The target is the DUF1018 domain-containing protein from Epsilonproteobacteria, possibly a single domain of it.

Target sequence: MKKNNQALDKYSILIKQILALYYSGCYINNKELQKLAKNIGIETDLTDRETMFKKILTVAIKEQKEVKFFKEISKLLKQRFDEYAKLANDYPNSNQIIKEWMHKLKSTDLLIKQRVAQSLKGRYE

Starting minibinder sequence: SSSSSSSSSSRKRRSILLTLLELISIWYRMFRRDIKEVLEEYRGDKEVEEIEVKEIFKQFLYWLLSIAGFVARLFKAAKQ

The predicted pose of the binder on its target:
Amino acid sequence: MKKNNQALDKYSILIKQILALYYSGCYINNKELQKLAKNIGIETDLTDRETMFKKILTVAIKEQKEVKFFKEISKLLKQRFDEYAKLANDYPNSNQIIKEWMHKLKSTDLLIKQRVAQSLKGRYE
Amino acid sequence: SSSSSSSSSSRKRRSILLTLLELISIWYRMFRRDIKEVLEEYRGDKEVEEIEVKEIFKQFLYWLLSIAGFVARLFKAAKQ
């Protein structure tokens, strides 16, 4: 029997890391969260993004869609990484801080992939 | 115009200013979509508009804080 509430607790650090990326990483606003949820078949109301994220993930875990949800987030992080790489060419004086932002994105994406891999292994219960 | 200032110090301050101007331009290019969405897609829903505007403002303040340490490092290096 899967323990959905423990799975949500398992993601708590990841949730905080994703939401703390801000404009110096990838700011995922309320509208974007709603789009991500809709892409995996979850309807949600627009509220503050922390509340929305937790509600979406709770439903995604219950419907066994959490892997799809995190893959949608990973796609956004990769898009932003590529955008920053192009900006580094346009703004050479800011290259160092842009690369710091890109590092945040890459380390967050690696954590997502780690958690997704752990979730898939858990199907052998 | 201060002619007694070191020209090396002036160039470093100008480089920091150019970096700050670049960061403002980057912010505008990366996040103008959030502002556009509030003005165009949430128009007429005052509660959603207020939530999103407050979030954008809060995130801009966090952005300013996140580069404050970078700017401080630039000024510290300029003093060396």

The target–binder complexes described here are computed models, and every binding outcome is a prediction drawn from them, not a measurement.

Should the binder replacement V48I go into affinity maturation?

Prediction: Optional; binding seems unaffected. Valine and isoleucine, here in the binder's second helix, both only graze the target's L46, so the extra carbon apparently finds little to do. The starting design remains the reference, the best design so far.

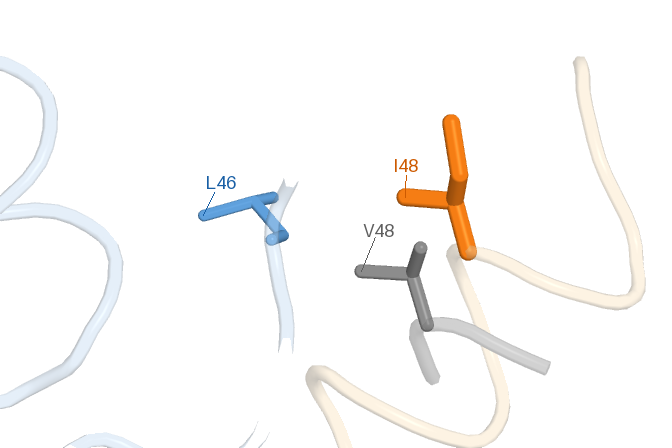
V48I beside the target's L46, with the old side chain gray, the new one orange and target residues blue. Here and below, any dashes link polar atoms that lie close in one sampled model; the description keeps to bonds found in a majority of the models.

Is the mutant with E22A and E55D a weaker or stronger partner for the target?

Prediction: Much weaker, it appears. In the binder's first helix, E22 lies against the target's Y91 and hydrogen-bonds to N93 and S94, backbone included. In the second, E55 forms a salt bridge with target R49. Alanine cannot make those side-chain bonds, and aspartate has less reach. The mutant cannot be placed reliably on the target, so we cannot see which loss matters more.

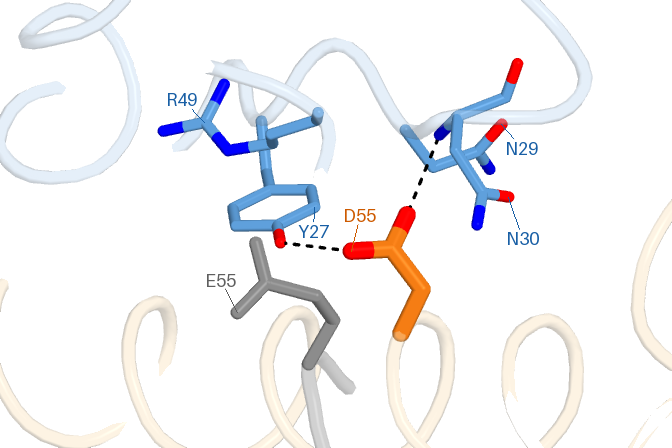
E55D with the target's Y27, N29, N30 and R49.

For E52D, in which direction, if any, does binding move?

Prediction: No appreciable change. E52, in the binder's second helix, rests against the target's N30. The shorter aspartate instead pairs with target K31, while binder Y42 loses touch with target L46. Gains and losses may simply cancel, and the reference stands.

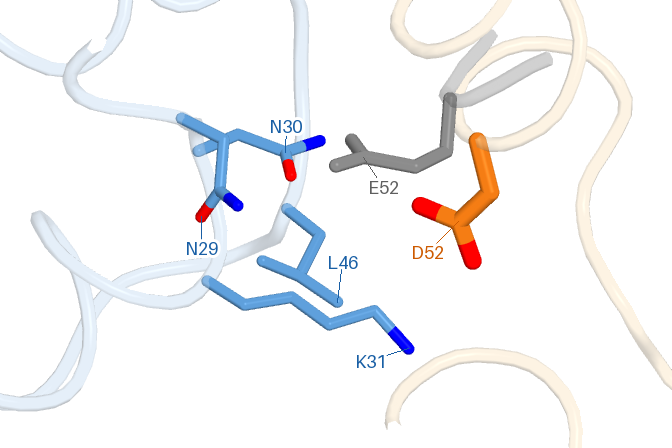
E52D with the target's N29, N30, K31 and L46.

Is the mutant carrying M30F and E52Q a better binder than the reference?

Prediction: Yes, it is the better binder, and becomes the reference. M30, in the binder's first helix, lies against the target's Y84 and L87; phenylalanine keeps both and also reaches E83. A broad ring plausibly suits this partly hydrophobic helical surface. Glutamine at 52 can donate hydrogen bonds, and makes them to target N30 and the backbone of L46 and T47. Binder R33 also gains a salt bridge to target E83. Neither replacement is tested alone, so the credit belongs to the pair.

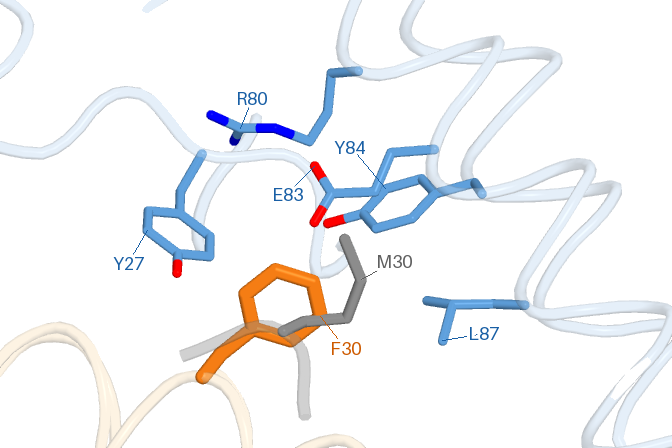
M30F with the target's Y27, R80, E83, Y84 and L87.

Should F70R go into affinity maturation?

Prediction: Yes; it seems to boost binding. F70, in the binder's second helix, touches the target's Q96 and I97. Arginine keeps the I97 contact and takes over the salt bridge to target E100 from binder R73. Its long stem and charged tip probably suit a spot where a hydrophobic residue neighbors an acidic one. This mutant is now the reference.

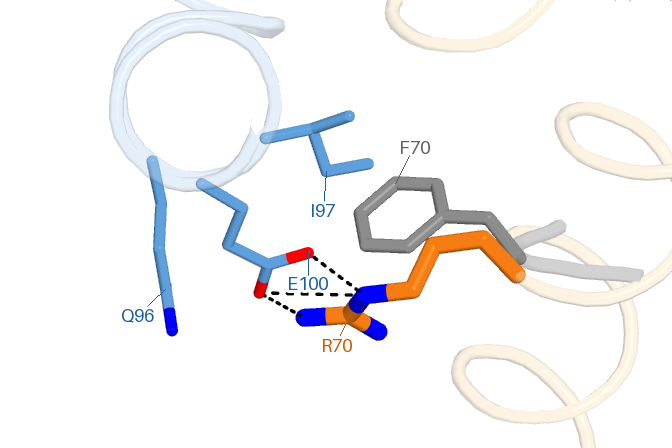
F70R with the target's Q96, I97 and E100.

Does I56A make a weaker or stronger partner?

Prediction: Far weaker, it appears. I56, in the binder's second helix, has no consistent contact with the target, and alanine only brushes target Y27. Direct contacts therefore explain little. Isoleucine may support the binder's own fold or positioning, since distant binder T19 loses contacts with target N93 and S94. We keep I56.

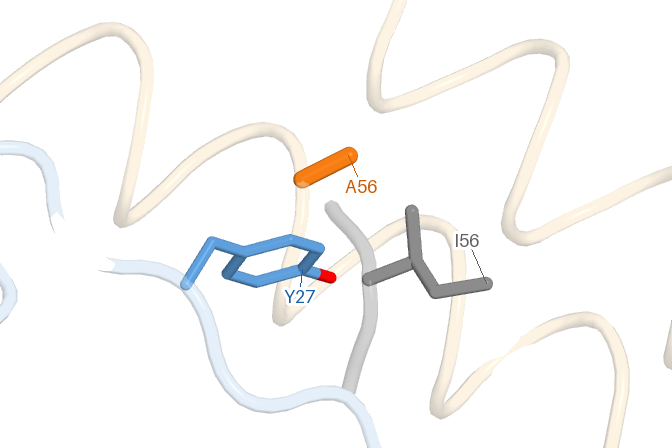
I56A beside the target's Y27.

With T19Y and Q59D together, which way does binding go?

Prediction: Sharply downward. T19, in the binder's first helix, hydrogen-bonds to the backbone at the target's N93 and S94; tyrosine gives up those bonds and leans on S94 and I97. In the second helix, Q59 lies against target Y22 and Y27. Aspartate loses Y27 but gains hydrogen bonds to Y22 and a salt bridge to target R49. New polar contacts apparently do not guarantee a gain, though either replacement could be responsible.

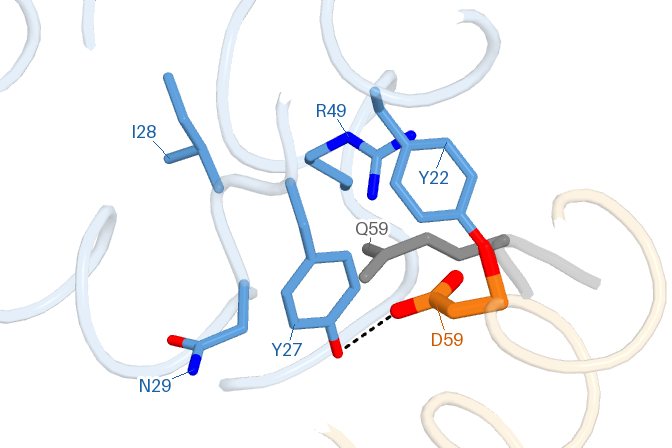
Q59D with the target's Y22, Y27, I28, N29 and R49.

Would a mutant with E22M and E41W bind better than the reference?

Prediction: No, it is a much poorer binder, with no dependable bound arrangement. Both replacements remove a carboxylate from the binder's first helix. Methionine cannot reproduce E22's hydrogen bonds to target N93 and S94, and tryptophan cannot form E41's salt bridge to target K31. Both mutants lacking E22 lose a clear binding mode, which suggests an anchor, although each carries a second replacement.

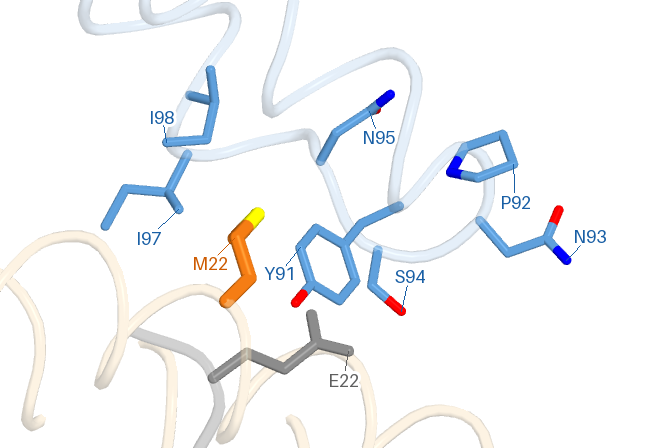
E22M with the target's Y91, P92, N93, S94, N95, I97 and I98.

Does D34Y belong in affinity maturation?

Prediction: Yes; it seems to strengthen binding. D34, in the binder's first helix, hydrogen-bonds to the target's loop residues Y27 and N29. Tyrosine lays its ring against both and reaches farther, hydrogen-bonding to target E32 and R80. Combining packing with polar bonds, and removing a negative charge near E32, probably helps. Binder I67 also gains contact with target W101. We adopt this mutant as the reference.

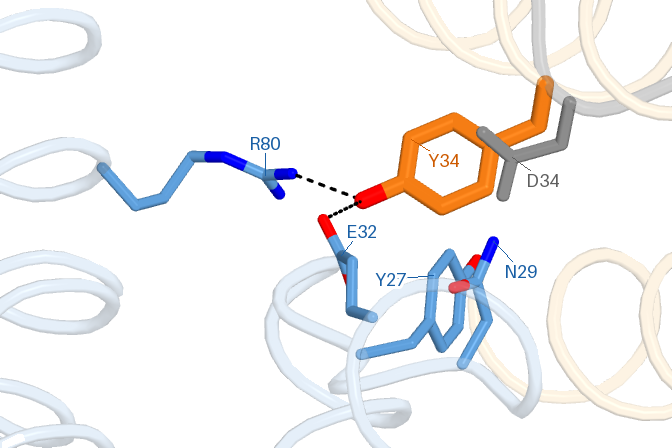
D34Y with the target's Y27, N29, E32 and R80.

Weaker or stronger: what do S25I and E41D together make of the binder?

Prediction: Much weaker, it appears. Both sit in the first helix. S25 hardly reaches the target's Y91, whereas isoleucine settles against it, and D41 keeps E41's salt bridge with target K31. Locally, little seems amiss. However, binder Y34 loses its contact with target Y27 and its hydrogen bond to R80, which may reflect a costly shift in the fit.

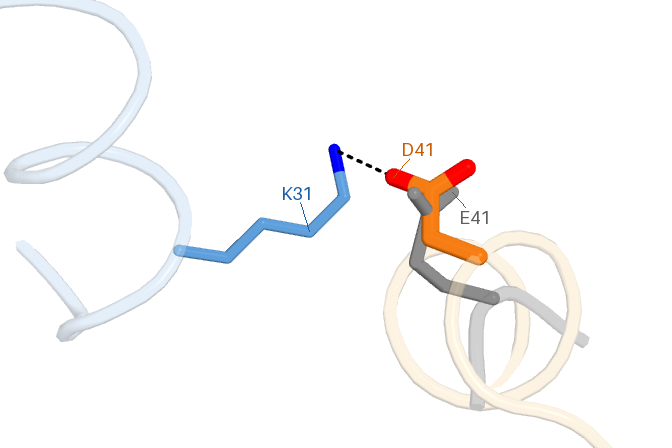
E41D beside the target's K31.

For T19I combined with Y62K, what is the direction of any change?

Prediction: Steeply downward. Isoleucine at 19 retains a backbone hydrogen bond to the target's S94 but lacks threonine's hydroxyl and loses the bond to N93. Y62, in the binder's second helix, lies against target Y22 and Y23; lysine keeps only Y23. Binder Y34 and F60 also part from target Y27. Lost hydrogen bonding and lost aromatic packing are both plausible causes.

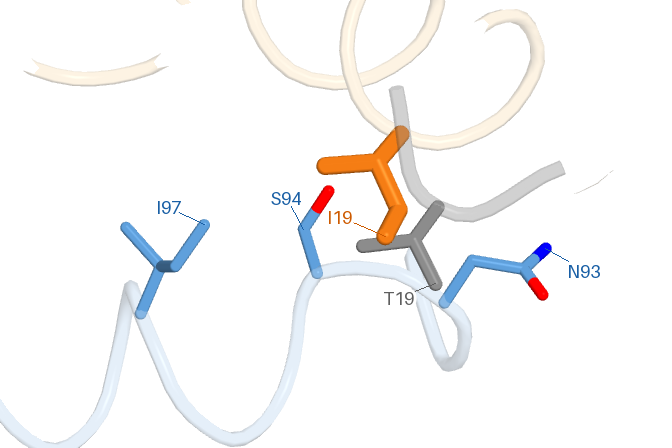
T19I with the target's N93, S94 and I97.

Is the version with E41D and S66A a better binder than the reference?

Prediction: No, it is far poorer. D41 again pairs with the target's K31. S66, in the binder's second helix, hydrogen-bonds to the backbone of target Y23; alanine still touches Y23 but has no hydroxyl for that bond. Binder Y34 again leaves target Y27. With E41D present, we cannot say what losing the serine costs.

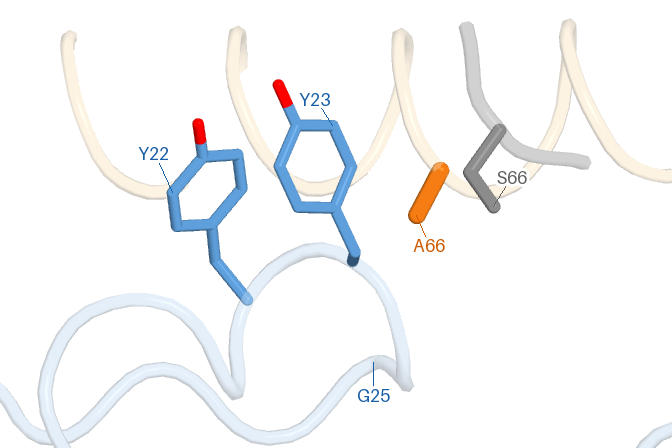
S66A with the target's Y22, Y23 and G25.

Should we take W63I into affinity maturation?

Prediction: No; it seems to undermine binding severely. W63, in the binder's second helix, spans the target's S24, G25 and W101. Isoleucine loses all three and merely skims target Y27, while binder Y34 and E41 lose contacts too. This site seems to need tryptophan's broad, flat ring, which a smaller hydrophobic side chain cannot imitate.

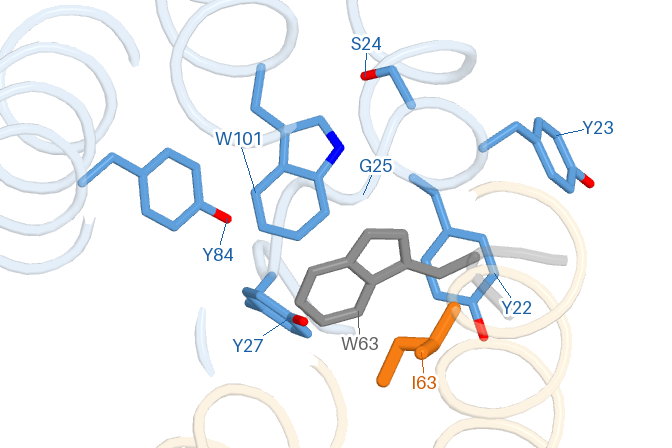
W63I with the target's Y22, Y23, S24, G25, Y27, Y84 and W101.

Is E41D on its own a weaker or stronger partner?

Prediction: Far weaker, it appears. Aspartate preserves the salt bridge to the target's K31 but no longer packs against it, and binder Y34 loses target Y27 and R80. Perhaps the shorter side chain reaches K31 only by pulling the interface out of alignment. This replacement alone could account for the declines of the earlier mutants containing it, so S25I and S66A remain unjudged.

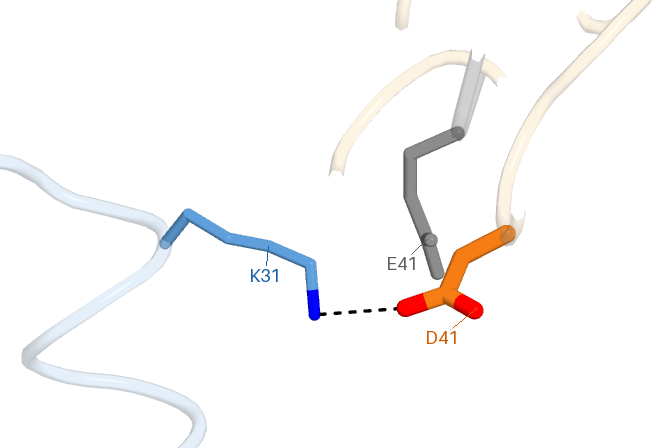
E41D beside the target's K31.

Where does binding go when R33D accompanies E41D?

Prediction: A long way downward. R33, in the binder's first helix, forms a salt bridge with the target's E83 while sitting near the like-charged R80. Aspartate makes no lasting contact, and binder F30 loses both of those target residues. D41 still pairs with target K31. Reversing the charge at 33 offers no rescue, but its own cost is hidden by E41D.

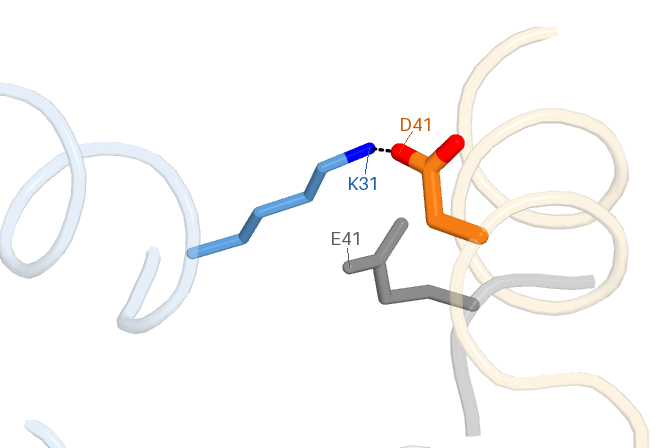
E41D with the target's K31.

Does the mutant with I51L and W63I outdo the reference as a binder?

Prediction: No, it is much poorer. In the binder's second helix, I51 has no stable target contact in the reference, while leucine reaches target L46 and T47. Isoleucine at 63 gives up tryptophan's packing on target S24, G25 and W101, just grazing G25. Since W63I alone causes a large predicted loss, the leucine's added contacts apparently cannot compensate.

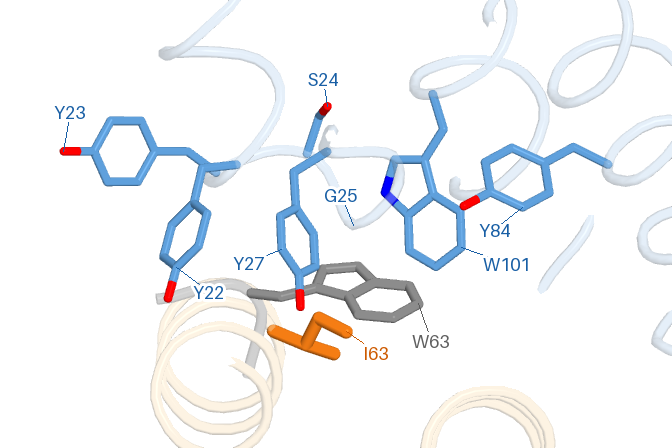
W63I with the target's Y22, Y23, S24, G25, Y27, Y84 and W101.

Should Y42L go into affinity maturation?

Prediction: Optional; binding seems about the same. Y42, in the loop between the binder's helices, touches the target's L46, whereas leucine makes no regular contact. That packing seems dispensable. Binder E41 also loses its salt bridge to target K31, so the bridge alone is unlikely to explain the preference for glutamate there. The reference keeps Y42.

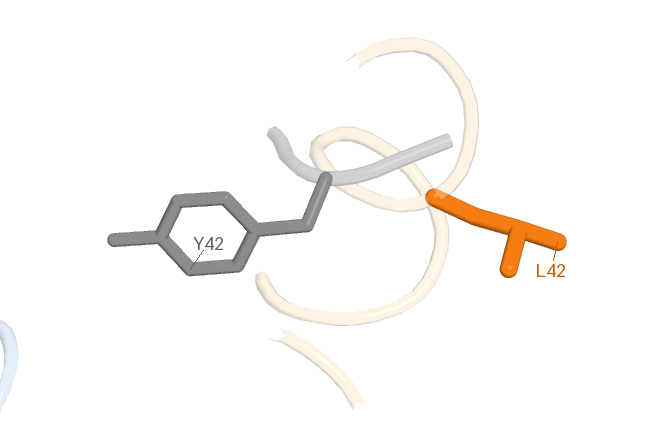
Y42L, with the old binder laid onto the new pose and no target residue close enough to be drawn.

Does R70A leave us with a weaker or stronger partner?

Prediction: Much weaker, it appears. Alanine still touches the target's I97 but loses the salt bridge to E100, and binder R33 loses its bridge to target E83. Phenylalanine and alanine both touch I97, yet each fares worse than arginine, which points to the charged tip as arginine's advantage.

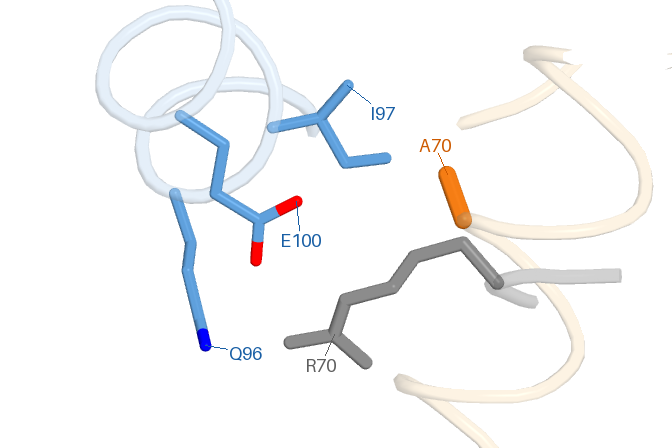
R70A with the target's Q96, I97 and E100.

The best design overall carries M30F, E52Q, F70R and D34Y, and is predicted to bind far better than the starting design.

Final sequence: SSSSSSSSSSRKRRSILLTLLELISIWYRFFRRYIKEVLEEYRGDKEVEEIQVKEIFKQFLYWLLSIAGRVARLFKAAKQ

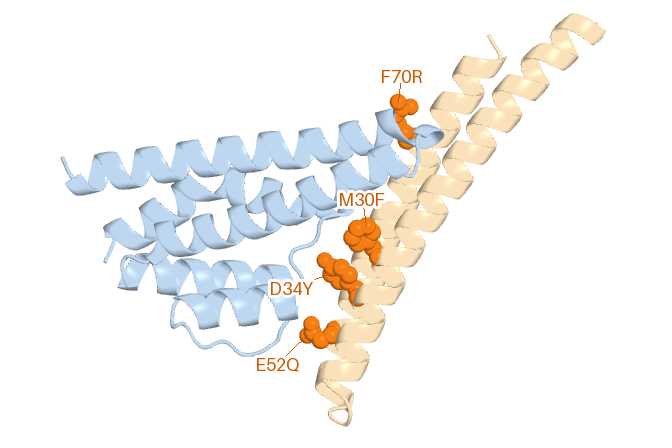
The whole final complex, with the target pale blue, the binder pale orange and side chains that differ from the start as orange spheres.

What, then, does this target want? The predictions favor a binder that engages it with both helices. On the first, they favor tyrosine at 34, packing against target Y27 and N29 while hydrogen-bonding to E32 and R80, and full-length glutamate at 41, beside target K31. On the second, they favor tryptophan at 63, across target S24, G25 and W101, arginine at 70, between target I97 and E100, and isoleucine at 56, perhaps as structural support.

Other preferences rest on paired replacements and are less certain. These include the hydrogen-bonding side chains of binder T19 and E22 at target N93 and S94, and the ring of binder F30 over target Y84 and L87, introduced together with Q52 beside target N30. Binder Q59 and Y62, against the target's tyrosines, belong in this group too. Binder positions 42 and 48 tolerate the replacements tried.

The predictions argue against shrinking the side chains at binder positions 41, 56, 63 and 70, even when charge or hydrophobic character is preserved, and suggest caution about removing the hydrogen bonds at 19 and 22. A new contact seems worthwhile only if the rest of the interface stays well seated.